# Antibody Fv replacements against a halobacterial ubiquitin-like protein

The target was a ubiquitin-like domain-containing protein from Halobacteria.

Target sequence: MSADDNRITLTIVSSSGDLEDEFPVKQKIQALKTSVMGRLNIDPDESEEYQLVYDGDPLASGKTLEELDIPDGAELVLEPEPEVI

Starting Fv, numbered sequentially along each chain: VH: EVKLEESGGGLVQPGGSMKLSCATSGFDFSNYEMDWVRQSPEKGLEWVAEISIKKYKYATYYAESVKGRFTISRDDSKRRVYLQMNTLRAEDTGIYYCTGLDPALGAFAYWGQGTLVTVSA VL: DVVMTQTPLSLPVSLGNQASISCRSSQSLEVPAGVSFLHWYLQKPGQSPKLLIYKGSNRASGVPDRFSGSGSGTDFTLKISRVEAEDLGVYFCSQGMYSPTTFGSGTKLEIK

The predicted pose of the binder on its target:
């Protein structure tokens, strides 16, 4: 396994359930979010209506776990995007 | 009508500096992450840099080949994106496009016409 | 980095005929939900690239339905059912799943 395939364990918490799995550190947040939404029986076509949050900070969908410095064992929250006022 | 218009390209010597500008209109600029993508005959299309939006604290990200030499920035009040290029090399030669990354699509939805940067001794 | 391989590099076609362009990635671009982070762009002569197909098979706004994308995993296809003169240009595939974003080398569509 190359360094480009490094994976970390995450717990994803949502109102539709929780899951724990390993994810590639170079995979973009958008792909991670779509994947976990599908596993949690949330329509992946709604991906722009949800965000992933770590420690209170929403995660940019175009970035990776590595670029965002997300630690192994982190807990992420999958939640609806807040409406802009 | 969506418009992206790059400017600032030209001829520059190796080791020199250049700043590109991108003027935008016709879309919700402050909510789009903005990128630079360059095109050359040798490497084709190559992603260069991205700057995020206020929600994500305007985080910046760079291709490994330009890290430490290039700086992307934005001015939301003027709807402009910039690319400061320092310590230019011959391999930086190409057409530089300003692009808007659509978060719903995960793809570059808007492209400017491009500006040519030539790095030659 | 994810390598994107396009074939053919040059595709001469008669007007009204079908064209088919292949794109292969060095890693799977599909997530368990069946969504593929593979995109297609068209660069017409003298123009910049424009988004044509996103997420494998979804047409961007204003793209005619003669353009269709298909495929999954590592193998993707763009088809043009009845080629018109305005379809001339270079077609690029791109992956949006892994950083950095990478592009194929392009397929030049030429009218016979």
């Amino acid at each position: 396994m190359s360094a480009d395939d490094n994976r970390i364990t995450l717990t994803i918490v949502s109102s539709s359930g929780d899951l724990e799995d390993e994810f590639p550190v170079k995979q973009k947040i958008q792909a991670l979010k779509t994947s976990v939404m599908g596993r949690l029986n949330i329509d992946p076509d709604e991906s722009e209506e949800y965000q992933l949050v770590y420690d209170g900070d929403p995660l940019a969908s175009g970035k990776t776990l590595e670029e965002l410095d997300i630690p192994d064992g982190a807990e992420l929250v999958l939640e609806p995007e807040p409406e802009v006022i | 009508e969506v418009k992206l218009e790059e400017s600032g390209g030209g001829l520059v010597q190796p080791g020199g500096s250049m700043k590109l500008s991108c003027a935008t209109s016709g879309f919700d600029f402050s909510n789009y992450e903005m990128d630079w993508v360059r095109q050359s005959p040798e490497k084709g299309l190559e992603w260069v840099a991205e700057i995020s939006i206020k929600k994500y604290k305007y985080a910046t990200y760079y291709a490994e080949s330009v890290k430490g030499r290039f700086t992307i920035s934005r001015d939301d009040s003027k709807r402009r994106v910039y690319l400061q290029m320092n310590t230019l090399r011959a391999e930086d030669t190409g057409i530089y496009y300003c692009t808007g990354l659509d978060p719903a699509l995960g793809a570059f939805a808007y492209w400017g016409q491009g500006t040519l940067v030539t790095v030659s001794a | 980095d994810v390598v994107m391989t396009q074939t053919p590099l040059s595709l001469p076609v008669s007007l009204g005929n079908q064209a088919s362009i292949s794109c292969r990635s060095s890693q799977s671009l599909e997530v368990p939900a069946g969504v593929s982070f593979l995109h297609w762009y068209l660069q017409k002569p003298g123009q910049s690239p424009k988004l044509l197909i996103y997420k494998g098979s979804n047409r961007a706004s204003g793209v005619p339905d003669r353009f269709s994308g298909s495929g999954s995993g590592t193998d993707f296809t763009l088809k043009i059912s009845r080629v018109e003169a305005e379809d001339l240009g270079v077609y690029f595939c791109s992956q949006g799943m892994y950083s950095p974003t990478t592009f194929g080398s392009g397929t030049k569509l030429e009218i016979k």

All structures and outcomes came from computation, and none was measured in an assay.

## CDR-H2 and the light-chain aromatics

Candidate 1 combined VH Y56L and G106I with VL A33R and F37P, a change predicted to hurt binding greatly relative to the starting design. VH Tyr56 had lain across target Pro58, Leu59 and Ala60, whereas leucine reached only Ala60. VL Phe37 had covered target helix residues Gln30, Ala31 and Thr34, whereas proline made no lasting contact. New contacts from VH Ile106 and VL Arg33 apparently could not compensate, and the start remained the running best.

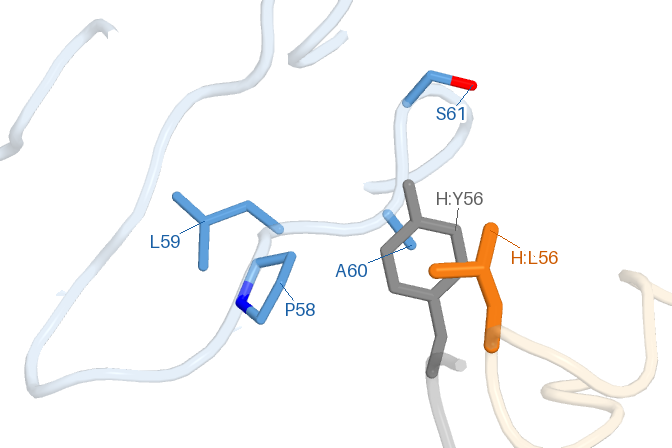
VH Y56L beside target Pro58, Leu59 and Ala60, with the old side chain gray, the new one orange and target residues blue. Here and below, any dashes link polar atoms that lie close in one sampled model; only those that persist from model to model count as bonds in the text.

Candidate 2, VH Y56W with VL A33T, F37L and Y98L, was expected to weaken the complex severely. It altered three contacting aromatics, including VL Tyr98, which had rested against target Lys26 and Gln27. No reliable bound arrangement emerged, so contacts could not explain the loss.

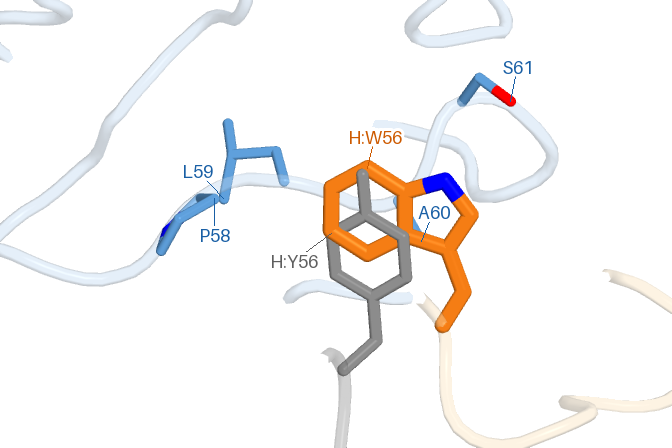
VH Y56W with target Pro58, Leu59 and Ala60.

Once VH L105M and VL Y98F were introduced in candidate 3, the modelled binder became neither tighter nor weaker. VL Phe98 kept target Gln27 and exchanged Lys26 for Pro24, suggesting that the tyrosine hydroxyl was dispensable. VH residue 105 only grazed target Gln30 in either form. Neither replacement was kept.

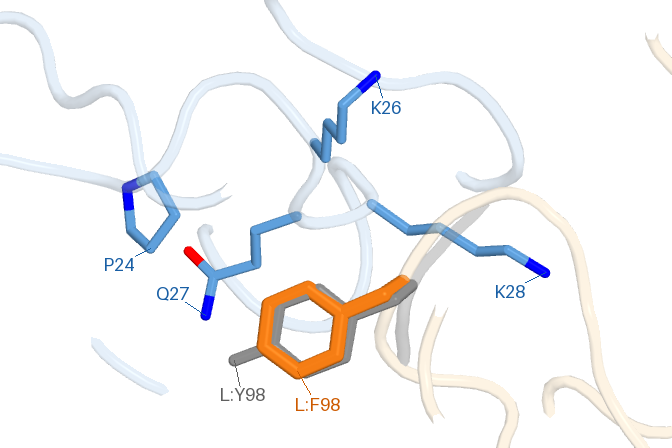
VL Y98F with target Pro24, Lys26 and Gln27.

Predicted affinity for candidate 4, VH Y56T, P103S and L105F with VL V31Y, was heavily compromised. VH Thr56 retained only target Ala60, and VH Ser103 lacked the backbone hydrogen bond that proline had made to target Gln30. VL Tyr31 gained a hydrogen bond to target Gln27 but gave up valine's packing against Ala31 and Thr34. Lost packing may have outweighed the new polar contacts.

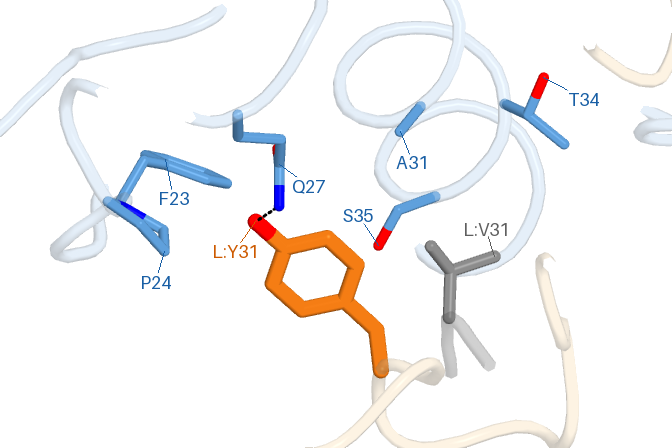
VL V31Y with target Gln27, Ala31, Thr34 and Ser35.

## The target helix and the loop before it

In candidate 5, VH E50D and P103F with VL F37H and Y98N were predicted to hurt binding. VH Asp50 preserved the salt bridge to target Lys63, and VL His37 stayed on the helix, hydrogen-bonding to target Thr34. The likelier costs were VL Asn98, which only skimmed the loop that tyrosine had covered, and VH Phe103, which lost the backbone bond to target Gln30.

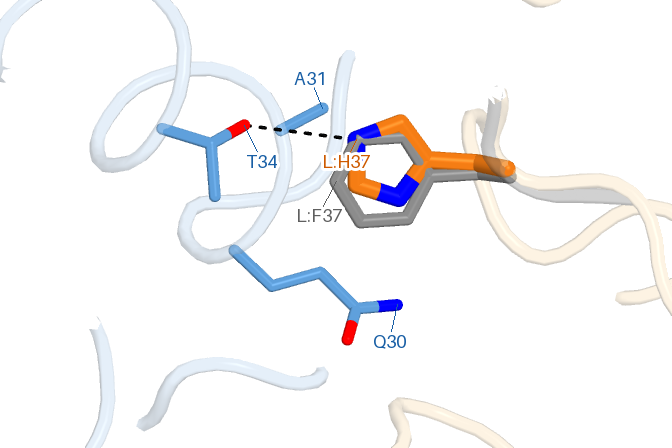
VL F37H with target Gln30, Ala31 and Thr34.

Candidate 6, VH K55A with VL V31N, F37R and S99Q, was expected to weaken the complex greatly. VH Lys55 had formed a salt bridge with target Glu81 and a hydrogen bond to Gln51, neither possible for an alanine side chain. VL Val31 and Phe37 had given the helix a nonpolar cover, and VL Ser99 had bonded to target Lys26 and Glu67. The candidate could not be placed dependably on the target, leaving the cause unresolved.

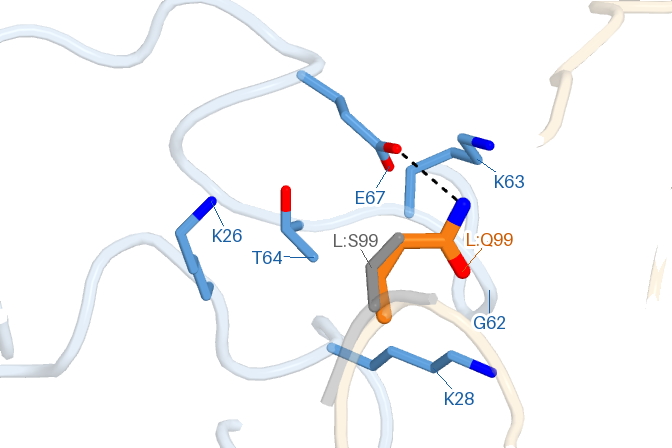
VL S99Q with target Lys26, Lys28 and Glu67.

With VH L105W and VL Y98V introduced, candidate 7 became a weaker binder in the prediction. Even tryptophan at VH 105 hardly reached target Gln30. VL Val98 lost tyrosine's packing against target Lys26 and Gln27, and VL Pro32 lost its contact with target Ser35. Alongside the tolerated phenylalanine, this suggested that VL 98 needed the reach of a ring.

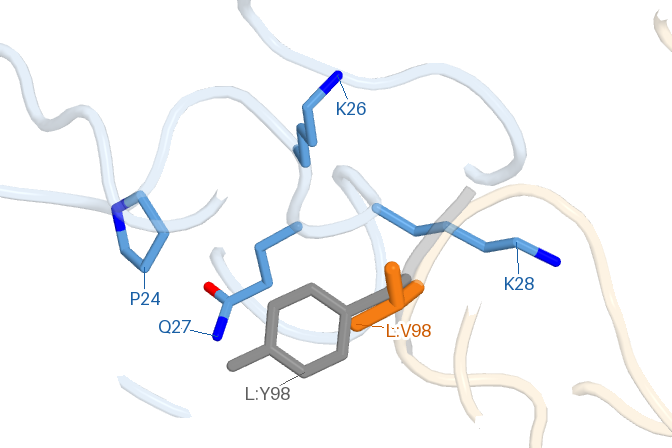
VL Y98V with target Pro24, Lys26, Gln27 and Lys28.

Computed affinity for candidate 8, VL P32F and F37Q, was sharply reduced. VL Phe32 met target Gly38 and Arg39 in place of Ser35. VL Gln37 traded the ring's broad helix contact for a hydrogen bond to target Gln30, while VL Val35 lost target Thr34. Poorer helix coverage was a plausible cause, though neither replacement was tested alone.

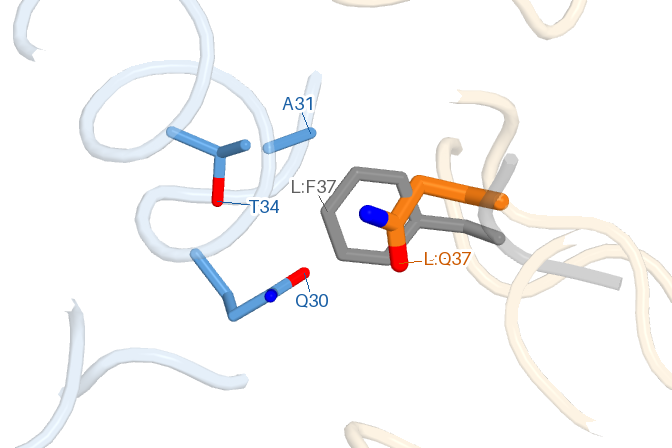
VL F37Q with target Gln30, Ala31 and Thr34.

The VH Y56V and VL F37A change in candidate 9 was predicted to hurt binding badly. It removed the rings that had covered the target's Pro58–Ala60 loop and its helix. Smaller side chains probably could not span those surfaces, but there was no trustworthy complex in which to check.

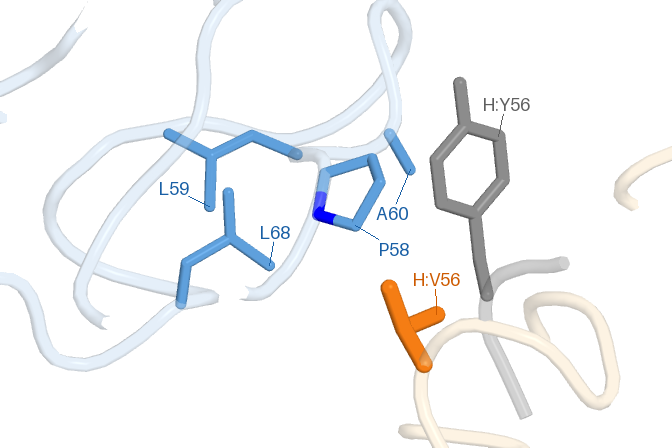
VH Y56V with target Pro58, Leu59 and Ala60.

Candidate 10, VH P103S with VL F37Y, G96E and S99A, was expected to strengthen the complex. VL Tyr37 kept a ring against target Gln30 and Ala31 while adding hydrogen bonds to Thr34 and the Gln30 backbone. VL Glu96 formed a salt bridge with target Lys28, which glycine had scarcely touched, and a backbone hydrogen bond to Gln30. VL Ala99 lost serine's bond to target Glu67, and VH Ser103 lost proline's to target Gln30. The gains seemed to outweigh the losses, and all four replacements entered the new running best.

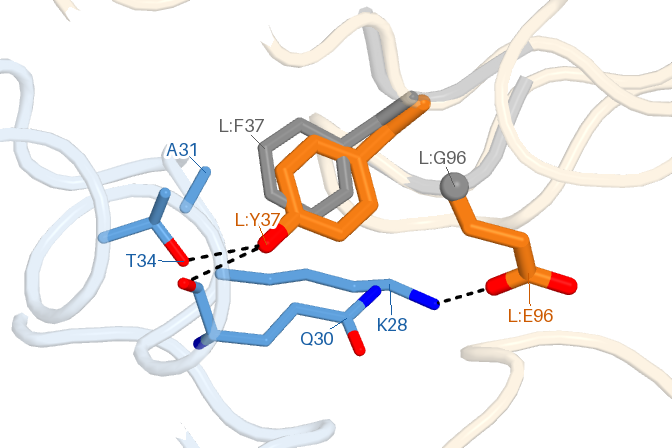
VL F37Y and G96E with target Lys28, Gln30, Ala31 and Thr34.

## Around target Lys28 and the Ala60–Lys63 loop

Once VH G106M and VL A99G were added in candidate 11, the modelled binder became tighter. VH Gly106 had only brushed target Gln30, whereas methionine packed against Gln30, Ser61 and Gly62, plausibly filling space between helix and loop. VL Gly99 kept the backbone-to-backbone bond with target Lys26, which required no side chain. Although VL Glu96 lost its bond to target Gln30, both replacements were carried forward.

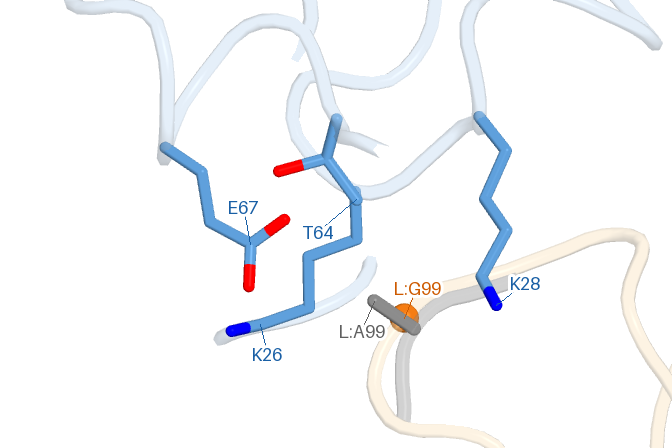
VL A99G with target Lys26, Lys28, Thr64 and Glu67.

Predicted affinity for candidate 12, VH S52L and A104G, was improved. VH Ser52 had made only glancing contact with target Ala60, whereas leucine lay against Lys63, whose long hydrocarbon stem can suit a nonpolar neighbour. VH Gly104 gave up packing against target Glu48, and the salt bridge from VH Lys57 to target Asp57 disappeared. The new packing may have more than repaid these losses, and both replacements joined the running best.

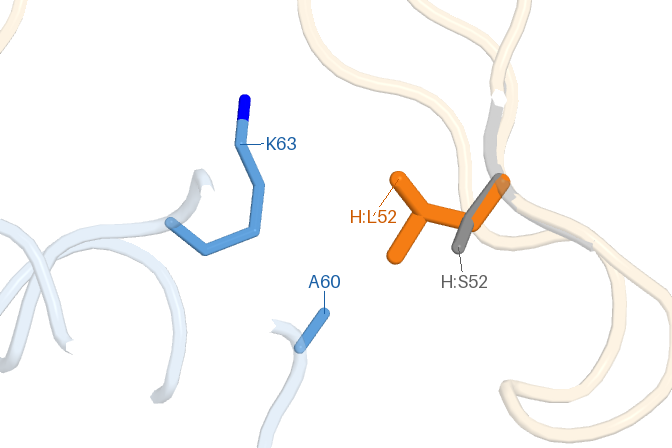
VH S52L with target Ala60 and Lys63.

In candidate 13, the VH S103Y and VL Y98E change was computed to hurt binding greatly. VH residue 103 stayed marginal despite its added bulk. VL Glu98 kept only target Lys26 from tyrosine's contacts with Pro24, Lys26 and Gln27, and formed no salt bridge, again pointing to a need for a ring. VH Glu50 also came close to the like-charged target Glu67, a possible further penalty.

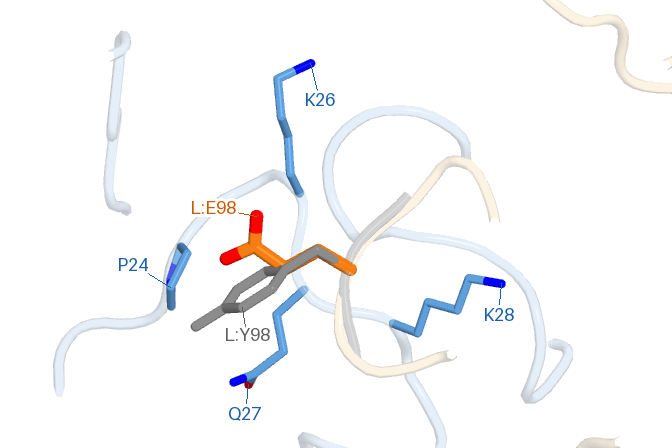
VL Y98E with target Pro24, Lys26 and Gln27.

Candidate 14, VH M106L with VL V35I, E96G and G99S, was expected to leave the complex about as stable as the running best. VH Leu106 held target Lys28 and Gln30 but lost Ser61 and Gly62, while VL Ile35 met target Thr34 as valine had. VL Gly96 replaced the salt bridge to target Lys28 with a backbone hydrogen bond, and VL Ser99 regained target Glu67. Gains and losses may have cancelled, and nothing was retained.

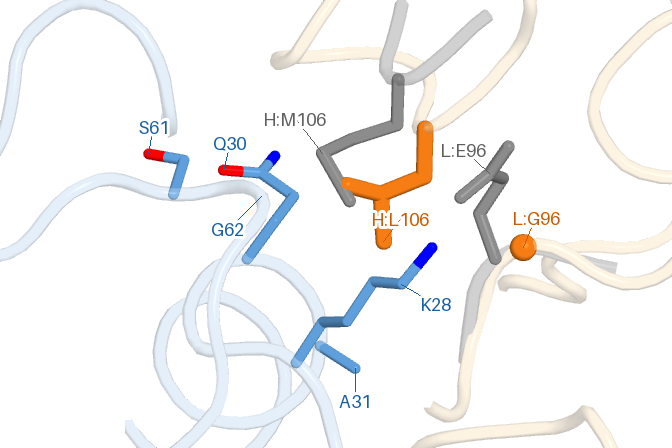
VH M106L and VL E96G with target Lys28, Gln30, Ser61 and Gly62.

After VH L52V and VL P32S were introduced, candidate 15 was predicted to be neither tighter nor weaker. VH Val52 still reached target Lys63. VL Ser32 lost proline's contact with target Ser35, and VL Ala33 left target Pro44, but VH Lys57 recovered its salt bridge to target Asp57, perhaps in compensation. The running best was unchanged.

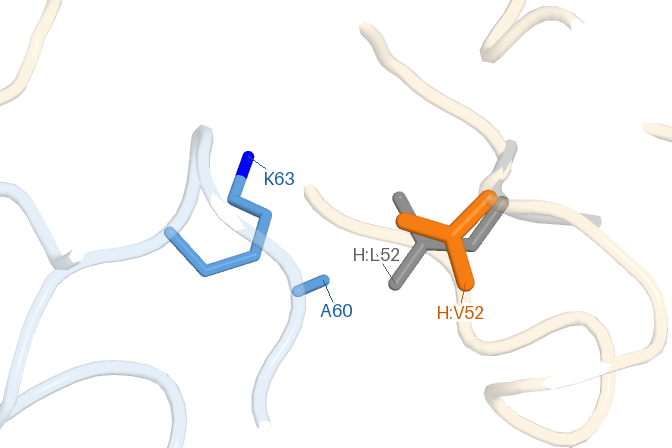
VH L52V with target Ala60 and Lys63.

Modelled affinity for candidate 16, VH E50M and VL T101I, was severely compromised. VH Met50 touched target Lys63 but could not reproduce glutamate's salt bridge, and VL Ile101 lost threonine's hydrogen bond to target Lys28. Depriving both lysines of a polar partner was the likely cost, although the two effects could not be separated.

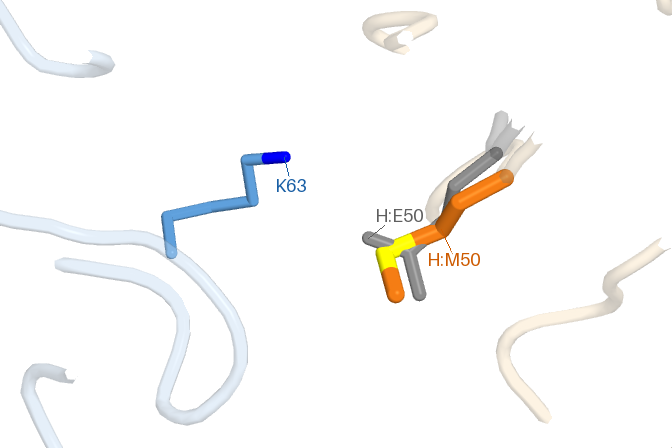
VH E50M with target Lys63.

## The whole interface

Candidate 12 was the best design overall, with predicted binding far better than the start. It carried VH S52L, P103S, A104G and G106M with VL F37Y, G96E and S99G.

Final Fv: VH: EVKLEESGGGLVQPGGSMKLSCATSGFDFSNYEMDWVRQSPEKGLEWVAEILIKKYKYATYYAESVKGRFTISRDDSKRRVYLQMNTLRAEDTGIYYCTGLDSGLMAFAYWGQGTLVTVSA VL: DVVMTQTPLSLPVSLGNQASISCRSSQSLEVPAGVSYLHWYLQKPGQSPKLLIYKGSNRASGVPDRFSGSGSGTDFTLKISRVEAEDLGVYFCSQEMYGPTTFGSGTKLEIK

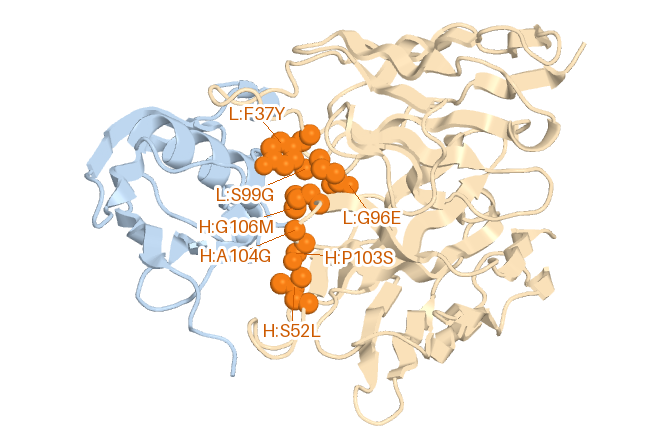
The final complex, with the target pale blue, the binder pale orange and side chains that differ from the start as orange spheres.

The predictions favored three aromatic contacts: VH Tyr56 across target Pro58–Ala60, VL Tyr37 packing and hydrogen-bonding along the target helix, and tyrosine or phenylalanine at VL 98 beside target Gln27. They also favored polar partners for the target's charges, with VH Glu50 facing Lys63, VH Lys55 facing Glu81, and VL Thr101 and Glu96 facing Lys28, although Glu96 could be given up in one combination. Nonpolar side chains suited VH 52 (leucine or valine) and VH 106 (methionine or leucine), while small residues at VL 99 preserved the backbone bond to target Lys26.

The predictions disfavored designs that swapped those rings for aliphatic or non-aromatic polar residues, or made the lysines' polar partners hydrophobic. Extra bulk at VH 103 or 105 brought no firm contact. Because replacements always came in groups, each single-position preference remained an inference.